# Side-chain replacements in a minibinder against a phycobilisome protein

The surface this binder covers is a mostly helical patch of a cyanobacterial phycobilisome protein, with a run of prolines beside a mix of hydrophobic and charged side chains.

Target sequence: MTAQLSDYIKELITKARIVSFANWQDSYPPEIIQYFQAADDHRRYLTDDDLHQIKACSPDTEPLINTAKFLRDNASDIVSEARETLLAQYPDITKPGGSLYPPPRAEACWRDFWHFLRCITYGIAGSSTEFTSAEGLHYMNLLYKEMQVPIPAMVSGLEEIKAASLKRLSEPDTIAPYFDHLINQLKKFS

Starting minibinder, 63 residues: FKIDPDSPEMKEWYKEVRSKLSDGQREKFTEAVKEAIEQDVYAFPIYDDNGEPLFKVYFFFFQ

Predicted structure:
């Protein structure tokens, strides 16, 4: 099965990286950027140790760092809420004939939601809405086309992740732009 | 975050697909699903004995 993936699709998978920290060199020393880079390389949320180091370097952004920690700690609940709301909007999407059928494809979608939030928490912790890779998003768009990913459903899901996240926060207007950045990028997919 | 092979929806789908396959096809299917989970690979077709796709499972991908 997996040995039958085309070399083209394997290349797209490798190159479709959502995040880039290339624009952050004027804001952070290399050792702090490396905490973000290591987290993304391992496809994990920032740890308490990562957040501590970022805060020590940039103490004035502690409220954003605390928000990133909070969203990380509630990520499963946020994604579950977004999934439930999406399925209420699209009740047949995971059923036979739906664009998120069969079940492994639906599970991959929920995993993508969790990773969308992960990438957004990097932007929040880094105090920058400029956390995405134009090149990586280009390859992600190509991969989504190849896999026939239902872009409107993914955009709706990310909007529900935004709604579920912001309702849990005391200062949602401060945080909304980080979600909006990635939402606007996904809206450009064709 | 890992694909959950034990979710009720996954178990039901897995059982249904296997019920429609020959013994040889079931073995190939089981091995393909195991390999996809172990390698965190997000798309795989399953082929019949003639090399024709029986179906494709498309995972989205996470980088």
């Amino acid at each position: 099965m997996t040995a039958q993936l085309s070399d083209y699709i394997k290349e797209l998978i490798t190159k479709a990286r959502i995040v880039s920290f290339a624009n952050w060199q004027d804001s952070y020393p290399p050792e702090i950027i490396q905490y973000f880079q290591a987290a993304d390389d391992h496809r994990r949320y920032l740890t308490d140790d990562d957040l501590h180091q970022i805060k020590a370097c940039s103490p004035d952004t502690e409220p954003l760092i605390n928000t990133a920690k909070f969203l990380r700690d509630n990520a499963s609940d946020i994604v579950s809420e977004a999934r439930e709301t999406l399925l209420a909007q699209y009740p047949d999407i995971t059923k036979p004939g739906g664009s998120l059928y069969p079940p492994p494809r639906a599970e991959a979608c929920w995993r993508d939601f969790w990773h969308f939030l992960r990438c957004i928490t990097y932007g929040i912790a880094g105090s920058s809405t400029e956390f995405t890779s134009a090149e990586g998003l280009h390859y992600m768009n190509l991969l989504y086309k190849e896999m026939q990913v239902p872009i409107p459903a993914m955009v709706s899901g990310l909007e529900e992740i935004k709604a579920a996240s912001l309702k849990r926060l005391s200062e949602p207007d401060t945080i909304a732009p980080y979600f909006d950045h990635l939402i606007n990028q996904l809206k450009k997919f064709s | 975050f890992k694909i959950d092979p034990d979710s009720p929806e996954m178990k039901e789908w897995y059982k249904e697909v296997r019920s429609k396959l020959s013994d040889g096809q079931r073995e190939k299917f089981t091995e393909a699903v195991k390999e996809a989970i172990e390698q965190d690979v997000y798309a795989f077709p399953i082929y019949d004995d003639n090399g024709e796709p029986l179906f494709k499972v498309y995972f989205f991908f996470f980088q």

All structures and outcomes here come from computational predictions of the interface, not from measurements. Each design makes replacements in the incumbent, the best binder so far, and is compared with it.

## Design 1: isoleucine 3 to histidine, alanine 43 to valine, phenylalanine 59 to asparagine

Against the incumbent, this variant roughly ties on predicted affinity and is set aside. His3 loses isoleucine's packing on target Glu107 and Ala108, and Asn59 leaves target Pro104 and Ala108. Binder Tyr42 picks up those same residues, which may compensate.

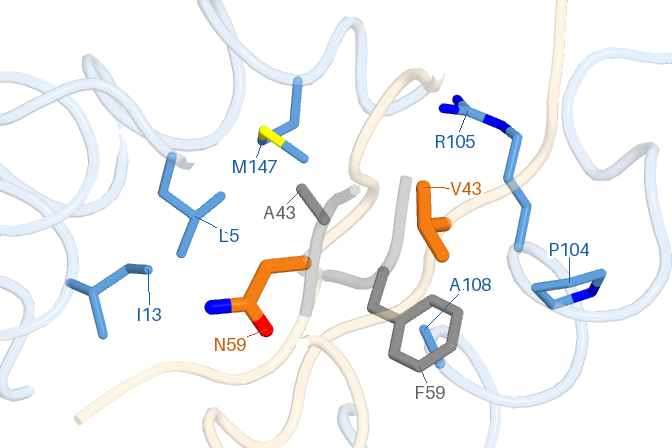
Phenylalanine 59 to asparagine and alanine 43 to valine, old side chains gray and new orange, with target residues including Pro104 and Met147 in blue. Each close-up shows one of several predicted models, with close polar atoms joined by dashes; some don't hold up in repeat predictions, and the text doesn't count them.

## Design 2: methionine 10 to isoleucine, phenylalanine 59 to leucine

The binder's modelled hold is essentially unchanged, so the incumbent stays. Ile10, hydrophobic like methionine, still covers target Pro103, Pro104 and Glu107. Leu59 has no lasting contact, suggesting that the ring it replaces is dispensable.

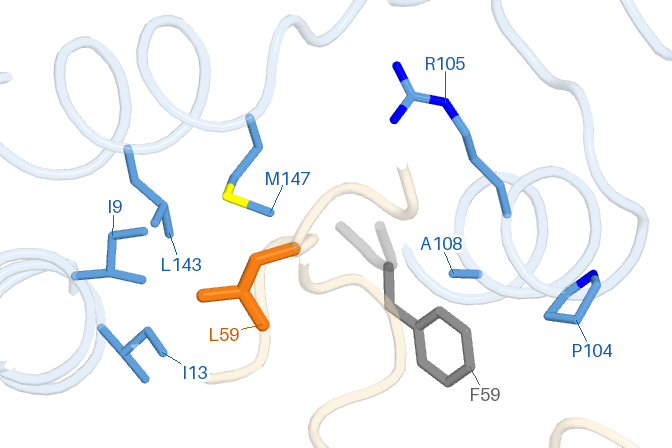
Phenylalanine 59 to leucine, with target Pro104 and Ala108.

## Design 3: phenylalanine 1 to alanine, alanine 32 to isoleucine, glutamate 35 to tryptophan

This entry is a predicted regression, with no reliable placement on the target. Alanine removes a ring that lies against target Trp110, Arg111 and Trp114. Binder positions 32 and 35 have no steady contacts to lose, but could matter through the fold.

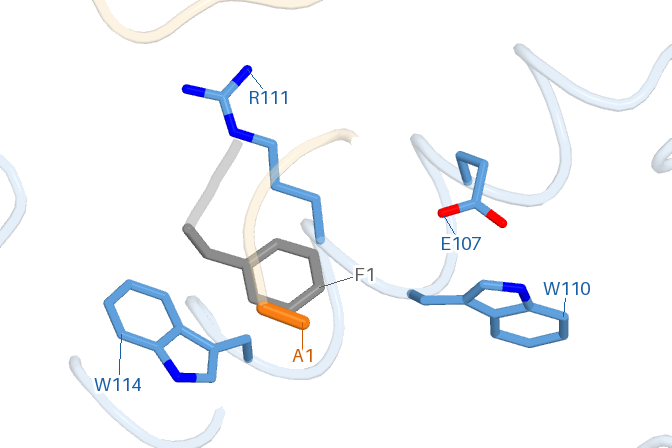
Phenylalanine 1 to alanine, overlaid on the earlier pose beside target Trp110 and Trp114.

## Design 4: phenylalanine 1 to aspartate, glutamate 35 to aspartate, tyrosine 58 to arginine, phenylalanine 62 to histidine

Checked in silico, this looks like a downgrade, and its pose is uncertain. Besides the Phe1 contacts, it puts at risk Tyr58's packing on target Arg105 and Met147, and Phe62's on target Asp112 and His115. Making so much contact surface polar is a plausible cause.

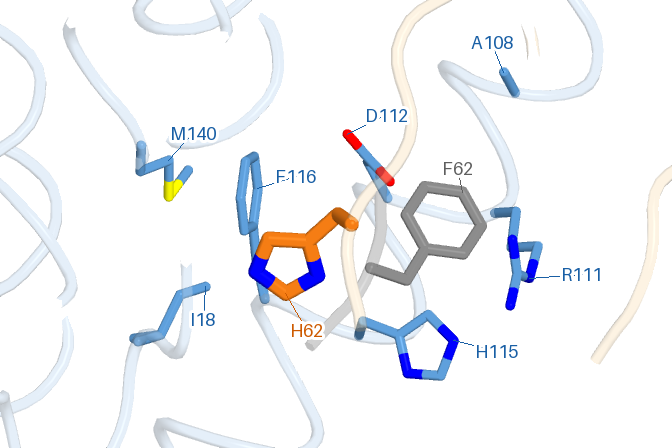
Phenylalanine 62 to histidine, with target Asp112 and His115.

## Design 5: glutamate 9 to proline, proline 45 to asparagine, phenylalanine 55 to glutamine

With these replacements, the binder is expected to bind more tightly, and it becomes the incumbent. Pro9 keeps the contact with target Pro103, Asn45 grazes target Thr2 instead of Met1, and Gln55 newly reaches target Pro102. Binder Tyr42 also takes over target Ile13 from Phe61. Fuller coverage of the prolines may help, though no replacement is tested alone.

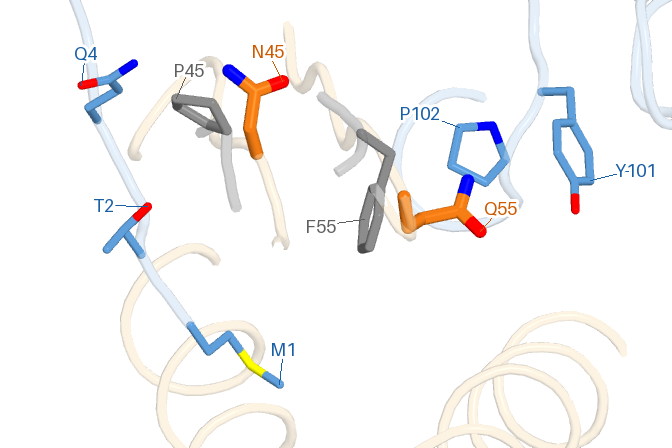
Proline 45 to asparagine and phenylalanine 55 to glutamine, with target Thr2 and Pro102.

## Design 6: phenylalanine 59 to tyrosine, phenylalanine 62 to aspartate

This pair loses to the incumbent on predicted affinity and cannot be placed with confidence. In the incumbent, Phe59 touches target Pro104, while Phe62 sits among target Ile18, Asp112, His115, Phe116 and Met140. A carboxylate probably suits that partly hydrophobic, already acidic pocket poorly.

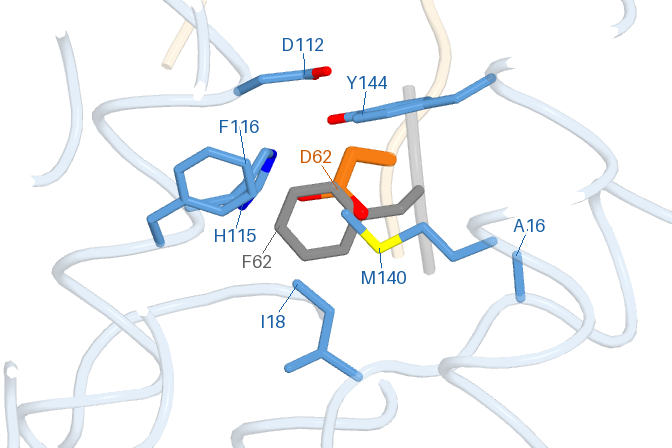
Phenylalanine 62 to aspartate, with target Ile18, Asp112 and Phe116.

## Design 7: phenylalanine 1, phenylalanine 44 and isoleucine 46, each to methionine

The computed hold is weaker. Met1 of the binder keeps target Trp110 and Trp114 but loses Arg111. Met44 still meets target Ala3, and Met46 trades packing on the target's first residue for a brush with Thr2. More flexible side chains may cost more to fix in place.

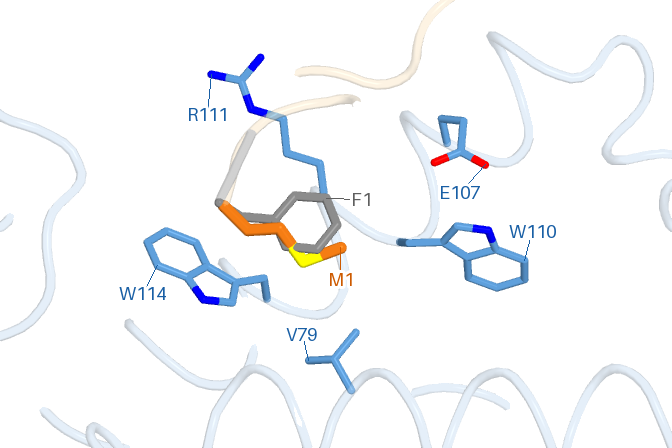
Phenylalanine 1 to methionine, with target Trp110, Arg111 and Trp114.

## Design 8: lysine 28 to arginine, isoleucine 46 to valine

This entry brings no real predicted change and is not kept. Both positions ease away from target Met1, but binder Gln25 now rests against it, perhaps offsetting these conservative swaps.

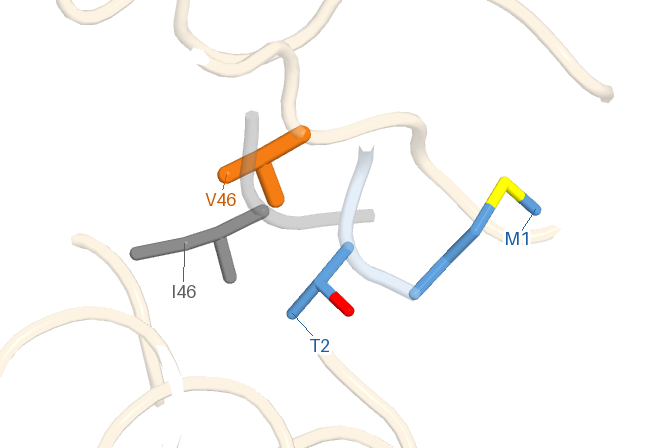
Isoleucine 46 to valine, with target Met1 and Thr2.

## Design 9: methionine 10 to aspartate, asparagine 45 to glutamine, phenylalanine 62 to glutamine, glutamine 63 to phenylalanine

In silico, this looks like a large downgrade, without a dependable pose. Asp10 brings charge where methionine covers the target prolines, and Gln62 removes the pocket's ring, so lost hydrophobic packing is a likely factor. Replacing Gln63, which meets target Ile13, Ala16 and Arg17, could also contribute.

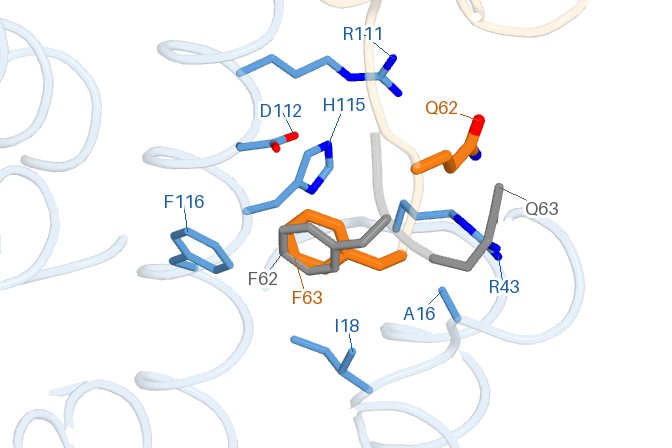
Glutamine 63 to phenylalanine and phenylalanine 62 to glutamine, with target Ala16 and His115.

## Design 10: aspartate 40 to leucine, isoleucine 46 to histidine, phenylalanine 60 to arginine

So changed, the binder is predicted to bind far more loosely, and its placement is unresolved. Leucine cannot form Asp40's salt bridges with target Arg43 and Arg111. That may explain the drop, but Ile46 on target Met1 and Phe60 around target Arg105 and Val149 are replaced too.

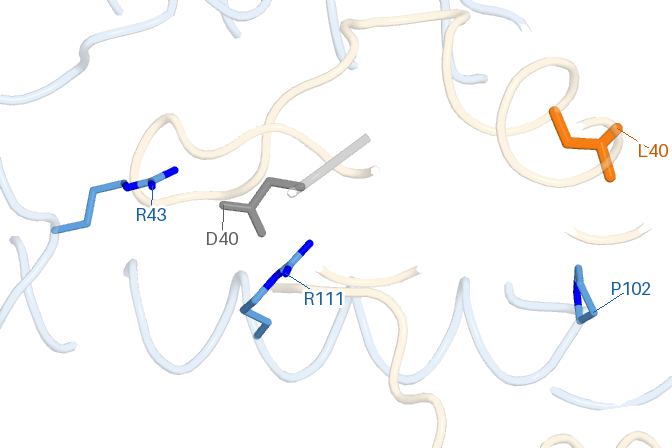
Aspartate 40 to leucine, overlaid on the earlier pose beside target Arg43 and Arg111.

## Design 11: methionine 10 to isoleucine, phenylalanine 60 to lysine

This variant wins on predicted affinity by a wide margin and becomes the incumbent. Ile10 keeps methionine's contacts. Lys60 abandons extensive packing, including target Leu100, Cys109 and Val149, and only skims Ala108, Arg111 and Met147. Elsewhere, binder Ala43 gains a backbone hydrogen bond with target Ala3. These contacts do not readily explain so large a gain.

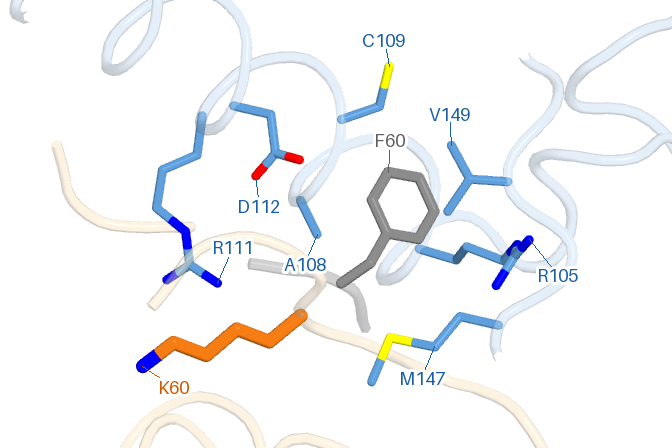
Phenylalanine 60 to lysine, with target Cys109, Asp112 and Val149.

## Design 12: isoleucine 3 to histidine, tryptophan 13 to glycine, alanine 43 to phenylalanine, asparagine 45 to leucine

The modelled hold is far weaker, and no trustworthy pose emerges. Binder Trp13 hydrogen-bonds to target Tyr101 and spans Pro102 through Pro104. Glycine erases that surface and tends to destabilize helices, making it the leading suspect among the four.

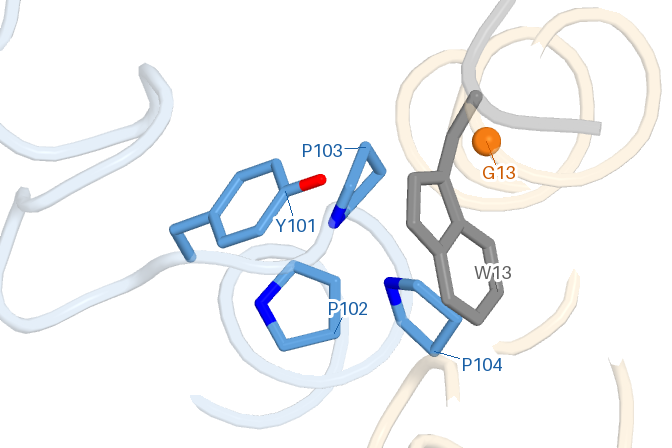
Tryptophan 13 to glycine, overlaid on the earlier pose beside target Tyr101 through Pro104.

## Design 13: tyrosine 42 to isoleucine, phenylalanine 44 to glutamate, tyrosine 58 to valine

This entry is a large computed regression. Ile42 leaves target Ile13, Glu44 leaves target Met1, and Val58 loses target Met147 and a backbone hydrogen bond to Arg105. The binder's first strand also loses its backbone bonds to target Met1 and Ala3. Smaller or charged side chains may fit this hydrophobic stretch less well.

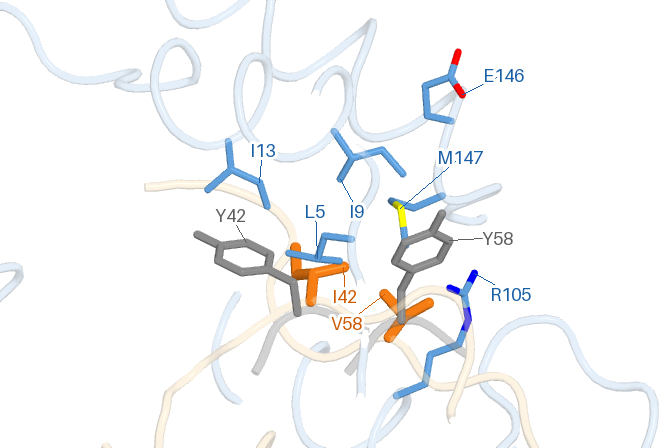
Tyrosine 58 to valine and tyrosine 42 to isoleucine, with target Ile13, Arg105 and Met147.

## Design 14: phenylalanine 1 to glutamine, tyrosine 42 to valine, alanine 43 to valine, phenylalanine 59 to leucine

Checked in silico, this looks like an upgrade, and all four replacements carry forward. Gln1 retains only target Trp114, Val42 only target Ile13, and Val43 lets go of target Ala3. Leu59 keeps target Pro104 and adds a backbone hydrogen bond to Arg111, while binder Gln63 regains one with target Ala16. A better seated tail may outweigh the losses.

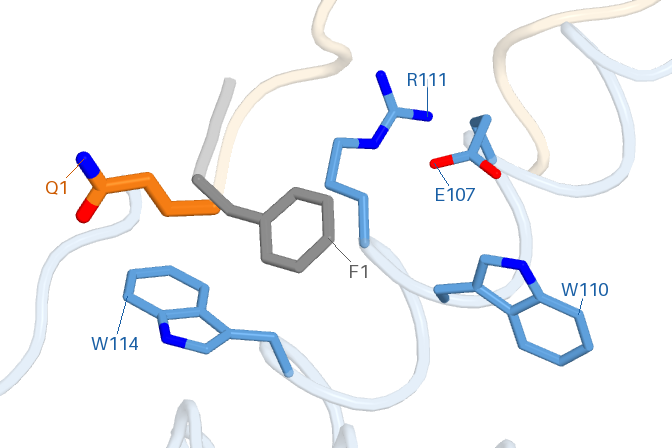
Phenylalanine 1 to glutamine, with target Trp110 and Trp114.

## Design 15: isoleucine 10 to phenylalanine, valine 43 to serine, phenylalanine 44 to isoleucine, glutamine 63 to serine

With these in place, the binder is expected to bind much more loosely. Phe10 keeps the target prolines but loses Glu107, and Ser63 lacks the backbone hydrogen bond to target Arg43. Binder positions 43 and 44 remain marginal. Such modest shifts leave the size of the drop unexplained.

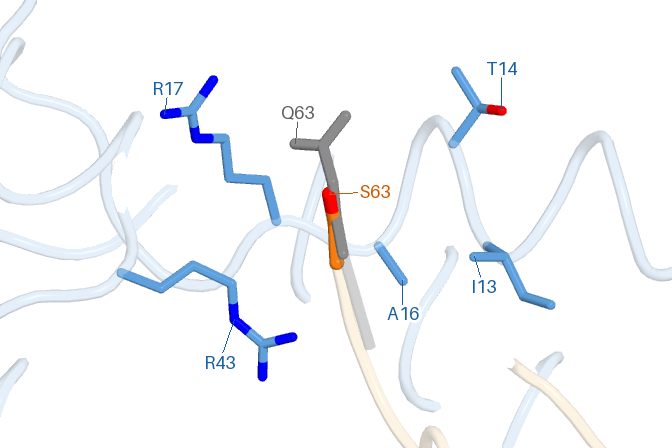
Glutamine 63 to serine, with target Ala16, Arg17 and Arg43.

## Design 16: valine 33 to leucine, isoleucine 37 to valine

Against the incumbent, this pair loses on predicted affinity. Both sit in the binder's second helix without steady target contact, although Leu33 now grazes target Pro104. The interface offers no clear reason, so internal packing may be responsible.

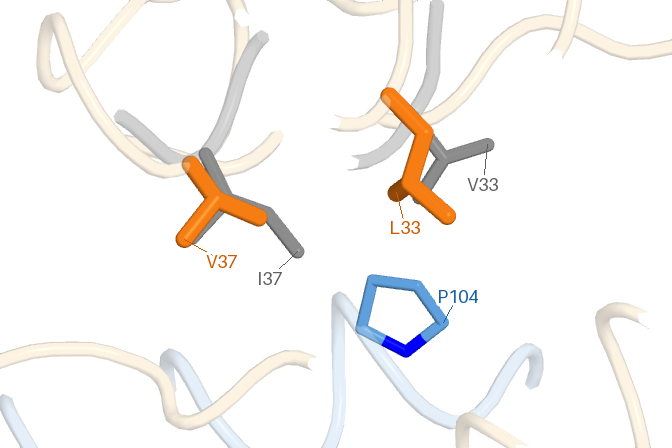
Valine 33 to leucine and isoleucine 37 to valine, with target Pro104.

## Design 17: isoleucine 3 to methionine, phenylalanine 44 to serine, tyrosine 58 to methionine

The predicted hold is much weaker, and the pose is in doubt. In the incumbent, Ile3 lies on target Glu107 and Ala108, and Tyr58 on target Ile9 and Met147. As in design 13, the rings at binder positions 44 and 58 go together, suggesting that at least one matters.

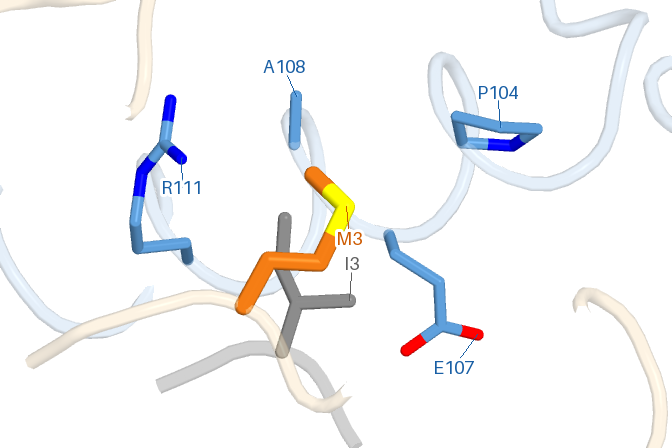
Isoleucine 3 to methionine, with target Glu107 and Ala108.

## What this target wants from a binder

The best overall is design 14, which inherits the replacements of designs 5 and 11. It is predicted to bind far better than the start, with a confidently modelled interface.

Final sequence: QKIDPDSPPIKEWYKEVRSKLSDGQREKFTEAVKEAIEQDVVVFNIYDDNGEPLQKVYLKFFQ

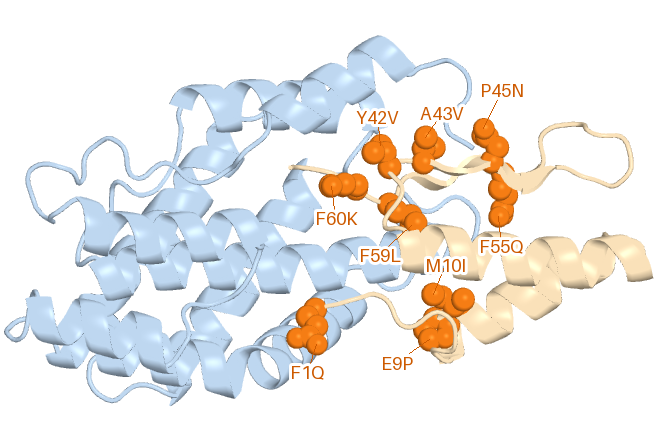
The final complex, target pale blue and binder pale orange, with side chains that differ from the start as orange spheres.

The predictions favor hydrophobic cover from target Tyr101 to Ala108, supplied by binder Trp13 and aliphatic residues at 3, 10, 57 and 59. They also favor aromatics near the binder's C-terminus: Tyr58 and Phe61 around target Met147, and Phe62 in the pocket by target Phe116. The preferred polar anchors are binder Asp40, paired with target Arg111, and Gln63, whose backbone bonds to target Ala16 and Arg43.

Not every ring is needed, since the best design has glutamine at 1, valine at 42 and lysine at 60. Because replacements come in groups, individual effects remain inferences. Still, the predictions argue against a polar residue at binder position 62, removing Trp13 or Asp40, and stripping the rings from 44 and 58 together.